# Designing an antibody Fv against a Rhizocola hellebori GAF domain-containing protein

A lone leucine stands out at this site on the GAF domain-containing protein from Rhizocola hellebori, a hydrophobic side chain in a loop crowded with aspartates and arginines. A second, arginine-rich loop lies nearby, and the starting antibody Fv reaches across both.

Target sequence: MSARQLVEADGATFVALDGEKCFYADEDSISPLWKGERFPVEHCIGGWAMTHQQTAVVPDIRLDDRITQSFYARTFVRSLVMVPIDVPAPVSAVGVYWSRVRRATDEEVTRLIRLAEAAGQALHRIAPPREGS

Starting design: VH: EVQLVESGGGLVQPGGSLRLSCAASGFTFSYDYYHWVRQAPGKGLEWVARIWVDINHPRYADSVKGRFTISADTSKNTAYLQMNSLRAEDTAVYYCAKMILEDDVIAMDVWGQGTLVTVSS VL: DIQMTQSPSSLSASVGDRVTITCRASQDLDDFLRELLAWYQQKPGKAPKLLIYWVNRLQSGVPSRFSGSGSGTDFTLTISSLQPEDFATYYCQQINPHSVTFGQGTKVEIK

The predicted pose of the binder on its target:
């Protein structure tokens, strides 16, 4: 079950830390978002979630100062949740996005956190880093 | 129909504290933005604080940061403004206002009647 | 913070006049911030009432003689034919991720 289906979202992304940038490595979305793009960690909500080790719930991107609004101006996105994948450190995150202003429910956030935990365990088992780790 | 009723205003000495309440009715439960807006006698409107109910991201005007705390209790359909270290310049009518949460629409379309806070010796 | 400066501070007009009130932002309002630009009417002893949101959309029950426009830094409220009930103080409002700011107000008085 995809993150998008789990919470009936309009889009989802997988974001990875790559040096001092967020890399939007993959997406499943009703229209293009940022797949293949890189942004400074301090300017993206994925970076905020990874560095603070906290889920970000953003009911309205127009009113949240963690959002770099120019990145969203030509997208459908109006609300989002960004969940860090916390194993062994949050170096990746899952984002889900809606085309409407809305507050994600506590139940939806819990489901996404559990999905992120499962994704982190799978990443550890399948392809551990070979570079000095 | 949503209605907002403020209470808790009154006379207080400088350095004192008050807690304002904003009770919402005509809607059973709302996860919306609540604002406090004040108006000193003969002056214009000044925004004080806002909160999205159940999200821990309150925002404050610089003039009240560190002294005022906005909060909400969804089980009581009530927003609060805790005012500490009050000063004479905090004297005003305090309005509670609510933004309707709809696609593409954000505006303060519901206002209470206001409650007067007087800070004087 | 974005400051909103209204002009004029007050004006005198007669019933039937066209009235224009301007509001200037201290910095350019991009697409999202422009969406949050609103106008309010306040009569003495009363709470403010929403007139216009999203720069130019009329709130339910607001007469069509009210209109809004603008972009960038400059925004305008127009009353095409002033009526007796329109003598009031008008405020523009900007909302952003950090704060909310009102203009200082424009009092519209009978000539």
């Amino acid at each position: 079950m995809s993150a998008r289906q789990l919470v009936e979202a309009d889009g989802a992304t997988f974001v990875a830390l790559d040096g001092e940038k967020c890399f939007y490595a993959d997406e499943d979305s009703i229209s293009p978002l940022w797949k293949g793009e890189r942004f400074p960690v301090e300017h993206c909500i994925g970076g905020w979630a990874m560095t603070h080790q906290q889920t970000a719930v953003v009911p309205d991107i127009r009113l949240d100062d963690r959002i770099t609004q120019s990145f969203y101006a030509r997208t459908f996105v109006r609300s989002l949740v960004m969940v860090p994948i916390d194993v062994p450190a949050p170096v990746s995150a899952v984002g889900v996005y809606w085309s409407r202003v809305r507050r994600a429910t506590d139940e939806e956030v819990t489901r996404l956190i559990r999905l992120a935990e499962a994704a982190g365990q799978a990443l550890h088992r399948i392809a551990p880093p070979r570079e000095g780790s | 129909e949503v209605q907002l009723v403020e209470s808790g205003g009154g006379l207080v000495q400088p350095g004192g504290s008050l807690r304002l309440s904003c009770a919402a009715s005509g809607f059973t439960f709302s996860y919306d933005y609540y604002h406090w807006v004040r108006q000193a006698p003969g002056k214009g409107l000044e925004w004080v604080a806002r909160i999205w109910v159940d999200i821990n991201h309150p925002r404050y005007a610089d003039s009240v940061k560190g002294r005022f705390t906005i909060s909400a209790d969804t089980s009581k359909n009530t927003a609060y403004l805790q005012m500490n270290s009050l000063r004479a310049e905090d004297t005003a009518v305090y309005y509670c206002a609510k933004m309707i949460l709809e696609d593409d629409v954000i505006a303060m379309d519901v206002w209470g009647q206001g409650t007067l806070v007087t800070v004087s010796s | 913070d974005i400051q909103m400066t209204q002009s004029p501070s007050s004006l005198s007009a007669s019933v039937g006049d066209r009235v224009t009130i301007t509001c200037r932002a201290s910095q350019d309002l991009d697409d999202f911030l422009r969406e949050l630009l609103a106008w309010y009417q306040q009569k003495p002893g009363k709470a403010p009432k929403l007139l216009i949101y999203w720069v130019n959309r009329l709130q339910s029950g607001v007469p069509s003689r009210f209109s809004g426009s603008g972009s960038g830094t400059d925004f305008t409220l127009t009353i095409s034919s002033l009526q007796p009930e329109d003598f009031a103080t008008y405020y523009c409002q900007q909302i952003n991720p950090h704060s909310v700011t009102f203009g200082q107000g424009t009092k519209v008085e009978i000539k």

Every structure and outcome here comes from computation, and none from measurement. Numbering is sequential along each chain and follows no antibody scheme. Each variant is built on and compared with the working design, the best so far, which is initially the starting Fv.

## Variant 1: heavy-chain D54E

Introduced into the working design, heavy-chain D54E produces a loss in predicted binding. Asp54, in CDR-H2, hydrogen bonds through its backbone to target Arg103. Glutamate keeps the charge and adds a methylene, but the variant has no reliable pose, and a backbone contact does not explain the loss. Asp54 stays.

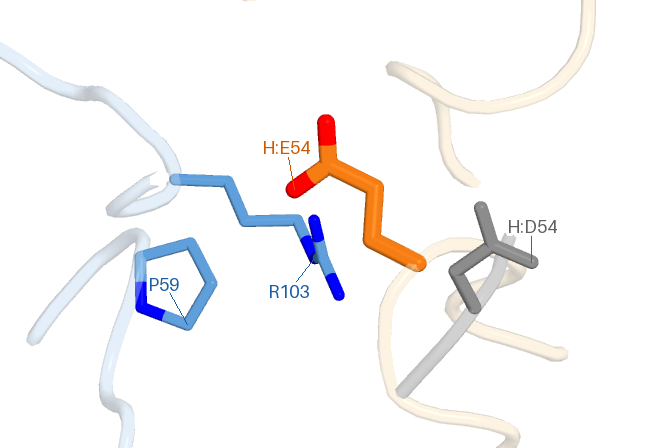
Heavy-chain D54E beside target Pro59 and Arg103, with the old side chain gray, the new one orange and target residues blue. These views use one predicted model apiece and draw its polar contacts as dashes; the discussion ignores those that don't recur across predictions.

## Variant 2: light-chain L33Y

Light-chain L33Y is predicted to render the Fv far less potent at binding. Leu33, in CDR-L1, only grazes target Gln69, and the tyrosine variant cannot be placed with confidence. So slight a contact hardly accounts for the result, though a bulky ring might disturb the antibody loop itself.

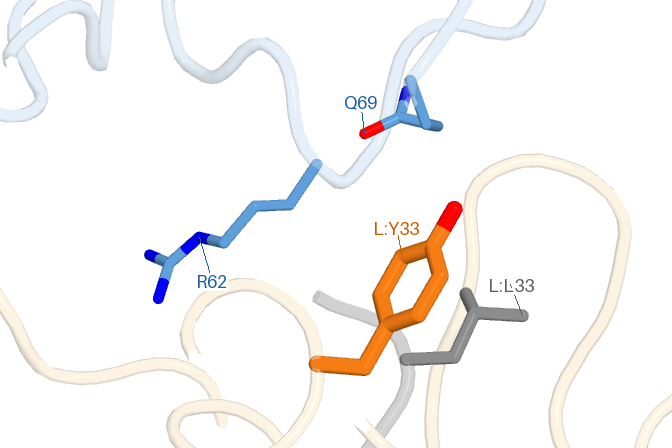
Light-chain L33Y with target Arg62 and Gln69.

## Variant 3: light-chain L33I

The computed outcome of light-chain L33I is a greatly destabilized complex. Isoleucine matches leucine in size and hydrophobicity, yet the pose becomes uncertain. With only a glancing contact to target Gln69 at stake, I suspect that CDR-L1 depends on leucine's shape, which neither a ring nor a beta-branched side chain reproduces.

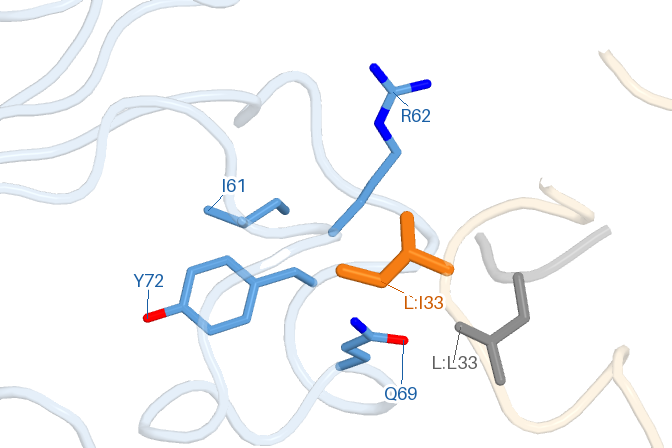
Light-chain L33I laid onto the earlier pose, with target Ile61, Arg62, Gln69 and Tyr72.

## Variant 4: light-chain F32G

In the working design, light-chain F32G produces a large loss in modelled binding. Phe32 of CDR-L1 rests against target Ile61, Arg62, Gln69, Tyr72 and Ala73. Glycine removes that packing surface and loosens the backbone, either of which could explain why no convincing pose emerges.

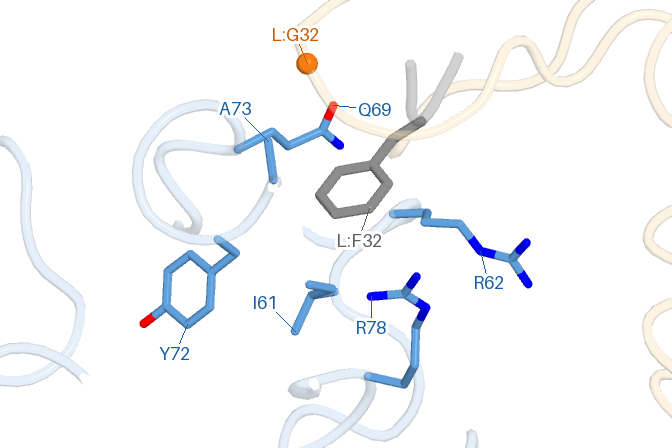
Light-chain F32G laid onto the earlier pose, with target Ile61, Arg62, Gln69, Tyr72, Ala73 and Arg78.

## Variant 5: heavy-chain L101V/light-chain N96W

Heavy-chain L101V/light-chain N96W is expected to make the Fv a less potent binder. Leu101 in CDR-H3 packs against target Val101, while Asn96 in CDR-L3 just brushes target Leu63, the lone leucine. Valine shortens one side chain and tryptophan greatly enlarges the other. Neither is placed reliably, and the loss cannot be assigned to one of them.

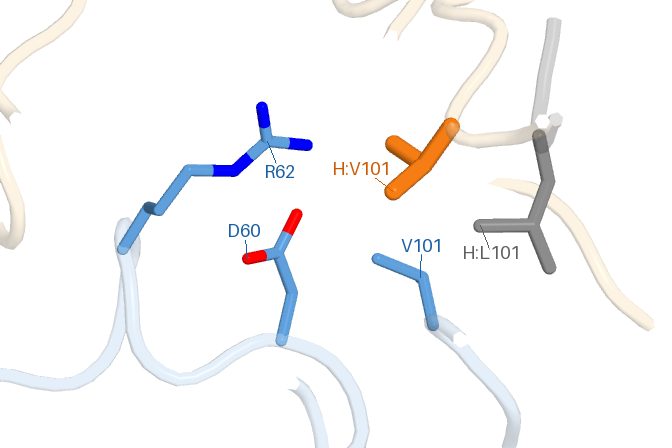
Heavy-chain L101V laid onto the earlier pose, with target Asp60, Arg62 and Val101.

## Variant 6: light-chain L33Y/N96W

Light-chain L33Y/N96W strongly destabilizes the predicted complex. Leu33 and Asn96 make only marginal contact with target Gln69 and Leu63, respectively, and the positions of their replacements are uncertain. L33Y causes a large loss alone, so it may suffice here; the tryptophan does not rescue it.

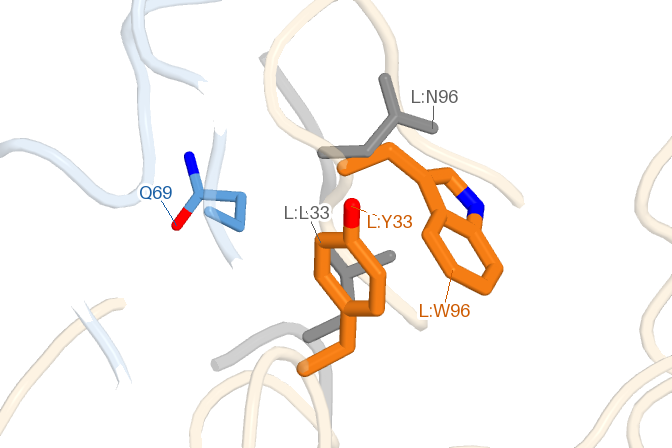
Light-chain L33Y/N96W with target Gln69.

## Variant 7: heavy-chain D54E/L101V

Introduced together, heavy-chain D54E/L101V produce a large loss in predicted binding. They alter the residues holding target Arg103 and Val101, both in the arginine-rich loop, and no dependable pose results. The drop exceeds that of D54E alone, suggesting that the shorter valine adds a cost in this setting.

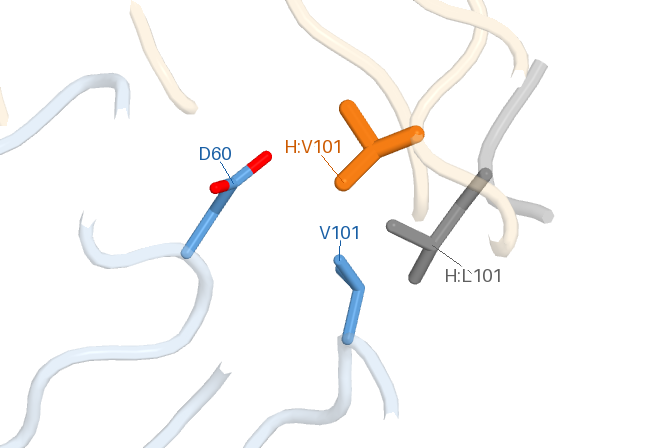
Heavy-chain L101V with target Asp60 and Val101.

## Variant 8: heavy-chain D103T

By prediction, heavy-chain D103T renders the Fv much less potent at binding. Asp103 in CDR-H3 forms a salt bridge with target Arg100. Threonine can hydrogen bond but offers arginine no countercharge. The missing ion pair is the likely cause, although the new arrangement is too uncertain to confirm it.

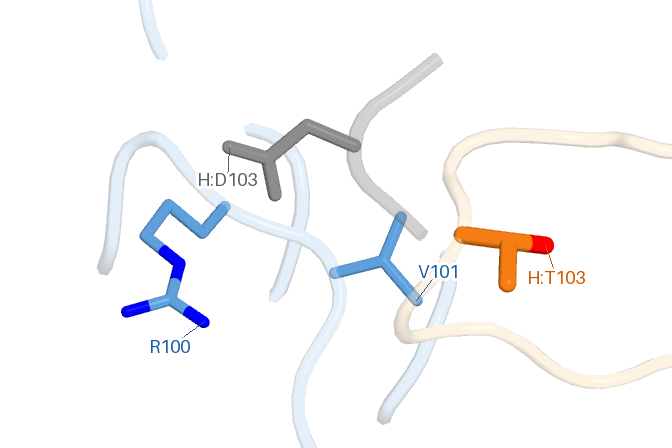
Heavy-chain D103T laid onto the earlier pose, with target Arg100 and Val101.

## Variant 9: heavy-chain I106Y

The modelled outcome of heavy-chain I106Y is a far less stable complex. Ile106 in CDR-H3 sits just within reach of target Asp60, Arg62 and Leu63, and with tyrosine the Fv finds no well-defined pose. Light contact need not mean spare room, and the ring may crowd either partner.

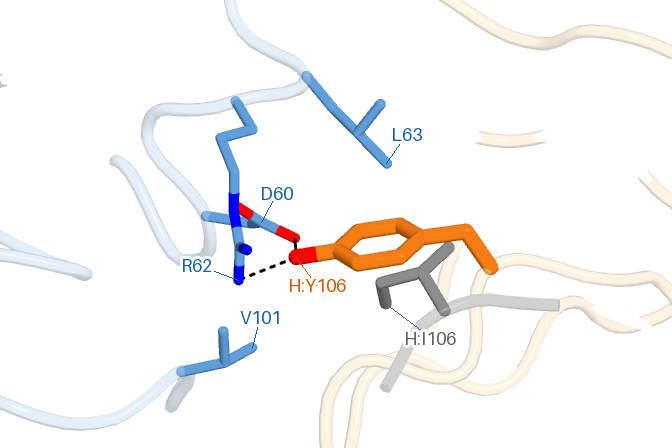
Heavy-chain I106Y with target Asp60, Arg62, Leu63 and Val101.

## Variant 10: heavy-chain R50T

Placed in the working design, heavy-chain R50T brings a steep loss in computed binding. Arg50 in CDR-H2 hydrogen bonds to the backbone of target Leu63. The variant yields no trustworthy geometry, but threonine is probably too short to span that distance. The working design is still the starting Fv.

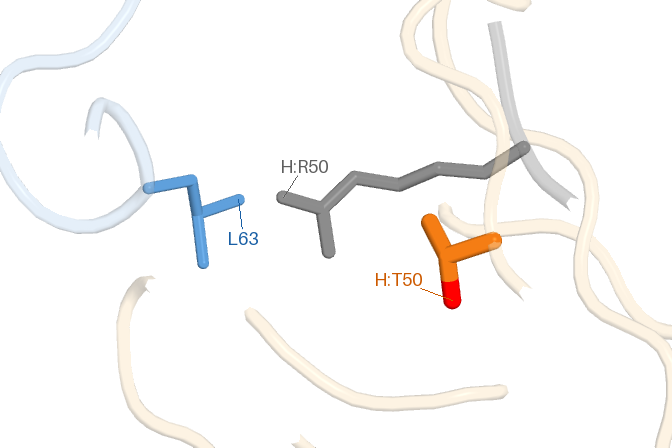
Heavy-chain R50T with target Leu63.

## Variant 11: heavy-chain D54E/light-chain N96W

Heavy-chain D54E/light-chain N96W is predicted to render the Fv more potent at binding, and both substitutions are carried forward. The pose shifts, and heavy-chain Glu54 forms a salt bridge with target Arg103 in place of the old backbone hydrogen bond. Light-chain Trp96, like the asparagine before it, only skims target Leu63.

Elsewhere, heavy-chain Tyr31 gains a hydrogen bond to target Asp106, heavy-chain Tyr33 gains one to the backbone of target Leu63, and heavy-chain Trp52 settles against target Asp64. In exchange, heavy-chain Ile55 leaves target Pro59 and Arg103, and light-chain Phe32 leaves target Gln69.

Since D54E alone loses ground and N96W is never tried alone, the gain belongs to the pair. Perhaps the tryptophan favors a pose in which the longer acid can reach the arginine, though its own faint contact does not show how.

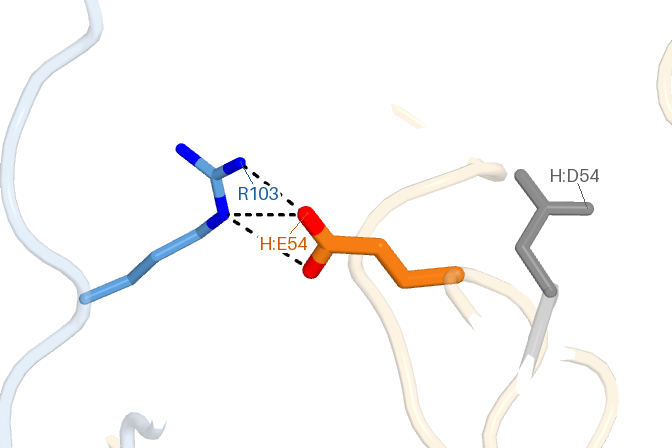
Heavy-chain D54E with target Arg103, the old binder laid onto the new pose.

## Variant 12: light-chain L33Y

In the new working design, light-chain L33Y greatly destabilizes the modelled complex. Leu33 now has no persistent target contact, yet tyrosine again leaves the pose unresolved. The contacts cannot explain this, which strengthens the inference that leucine supports CDR-L1 from within.

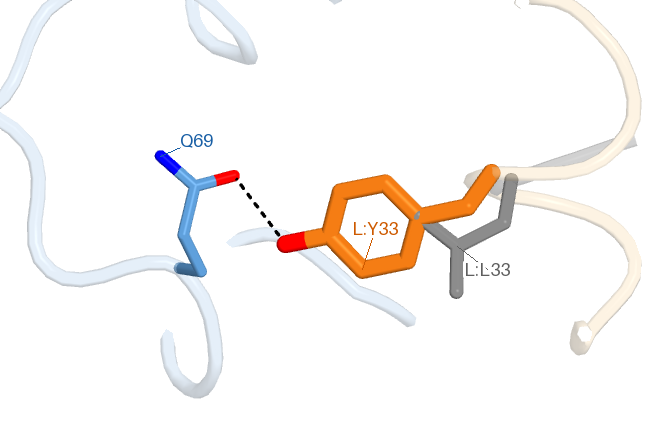
Light-chain L33Y with target Gln69.

## Variant 13: heavy-chain E54V

Introduced into the working design, heavy-chain E54V produces a large loss in expected binding. Valine cannot replace the salt bridge from Glu54 to target Arg103, and no firm pose remains. Charge probably matters here, although the earlier D54E variants suggest that glutamate pays off only in suitable surroundings. Glu54 stays.

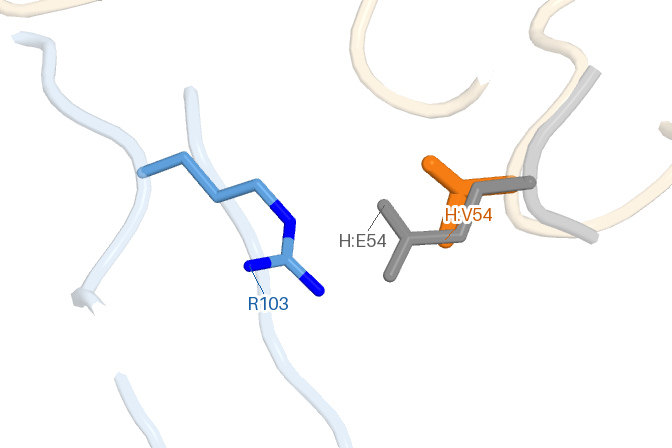
Heavy-chain E54V laid onto the earlier pose, with target Arg103.

## Variant 14: heavy-chain L101V

Heavy-chain L101V is computed to make the Fv a more potent binder and joins the working design. In the shifted pose, Leu101 lies against target Pro59, Asp60, Leu63 and Val101; valine keeps only Pro59 and Leu63. Its neighbor, heavy-chain Glu102, now packs against target Arg102 and hydrogen bonds to the backbone of target Arg103, while heavy-chain Tyr33 loses its hydrogen bond to target Leu63.

The smaller side chain may let CDR-H3 settle against the arginine-rich loop. That benefit seems to need both heavy-chain Glu54 and light-chain Trp96, since L101V paired with either one alone falls below the starting Fv.

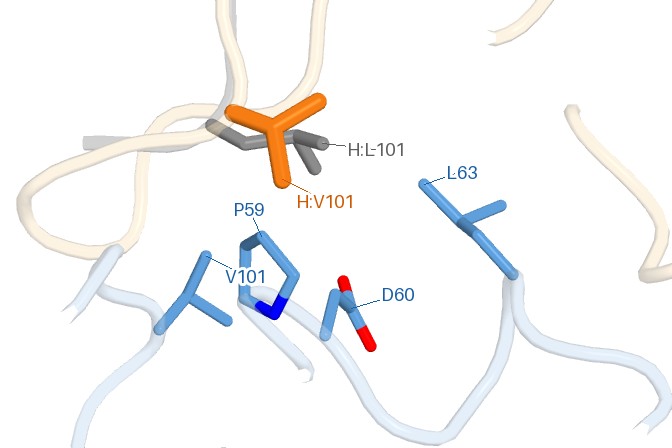
Heavy-chain L101V with target Pro59, Asp60, Leu63 and Val101.

## Variant 15: heavy-chain E102W/D104M

The predicted outcome of heavy-chain E102W/D104M is a severely destabilized complex. Glu102 holds target Arg102 and Arg103. Asp104, originally paired with target Arg78, by now lies against target Arg100 and hydrogen bonds to the backbone of target Val101. Neither replacement can be located reliably. Trading two acids for hydrophobic bulk probably suits this basic loop poorly, but their effects cannot be separated. Both acids stay.

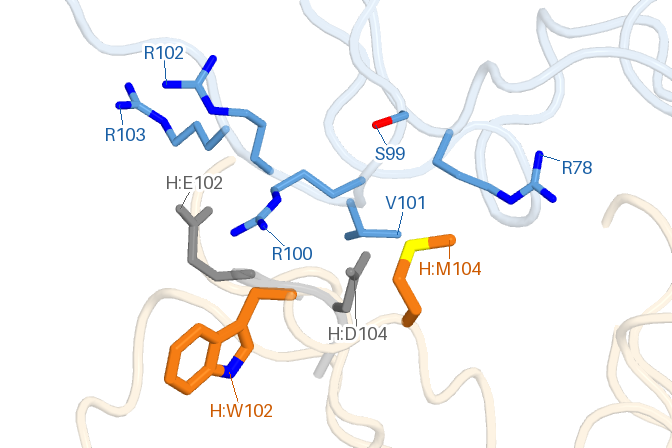
Heavy-chain E102W/D104M with target Arg78 and the stretch from Ser99 to Arg103.

## Variant 16: heavy-chain H57S

Added to the working design, heavy-chain H57S produces a gain in predicted binding and is kept. His57 in CDR-H2 packs against and hydrogen bonds to target Asp65, which serine scarcely reaches. Losing contacts does not explain a gain. Possibly the smaller residue eases crowding around an aspartate that heavy-chain Arg59 and light-chain His98 also engage.

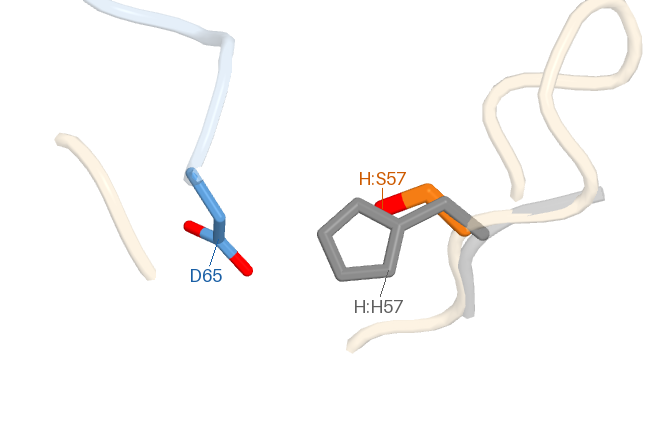
Heavy-chain H57S with target Asp65.

## Heavy-chain D54E/H57S/L101V with light-chain N96W

Variant 16 is the best design overall, with a confidently modelled interface and far better predicted binding than the starting Fv.

Final design: VH: EVQLVESGGGLVQPGGSLRLSCAASGFTFSYDYYHWVRQAPGKGLEWVARIWVEINSPRYADSVKGRFTISADTSKNTAYLQMNSLRAEDTAVYYCAKMIVEDDVIAMDVWGQGTLVTVSS VL: DIQMTQSPSSLSASVGDRVTITCRASQDLDDFLRELLAWYQQKPGKAPKLLIYWVNRLQSGVPSRFSGSGSGTDFTLTISSLQPEDFATYYCQQIWPHSVTFGQGTKVEIK

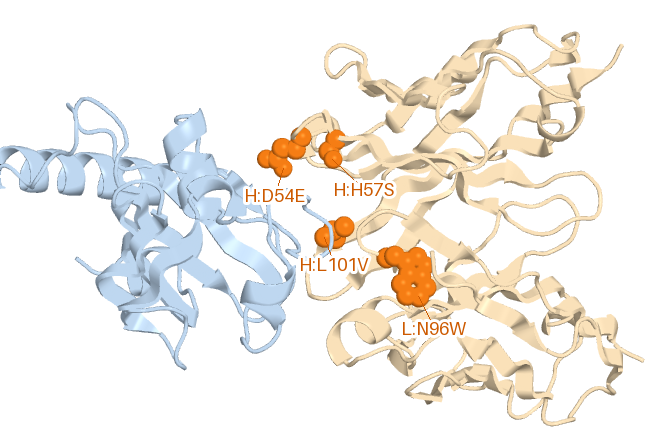
The whole final complex, with the target pale blue, the binder pale orange and side chains that differ from the start as orange spheres.

## What this target wants from a binder

The predictions favor acids facing the target's arginines. Heavy-chain Glu54 pairs with target Arg103, heavy-chain Asp103 with target Arg100, and light-chain Glu35 with target Arg62 and Arg78. Heavy-chain Glu102 and Asp104 add hydrogen bonds to the backbone of the arginine-rich loop. Target Asp65 takes heavy-chain Arg59 and light-chain His98 as partners, with serine preferred to histidine nearby at heavy-chain position 57.

They also favor closely fitted hydrophobic packing. Heavy-chain Tyr33, Trp52 and Val101 cover target Pro59 and Leu63, while light-chain Phe32 lies over target Ile61 and Arg62. Heavy-chain Glu54 and Val101 are best kept as a set with light-chain Trp96, because their predicted benefit depends on that company.

The predictions disfavor removing the heavy-chain acids, stripping the ring from light-chain Phe32, shortening heavy-chain Arg50 or enlarging heavy-chain Ile106, although the last three are tested only in the starting Fv. They also favor leaving light-chain Leu33 in place, however little of the target it touches.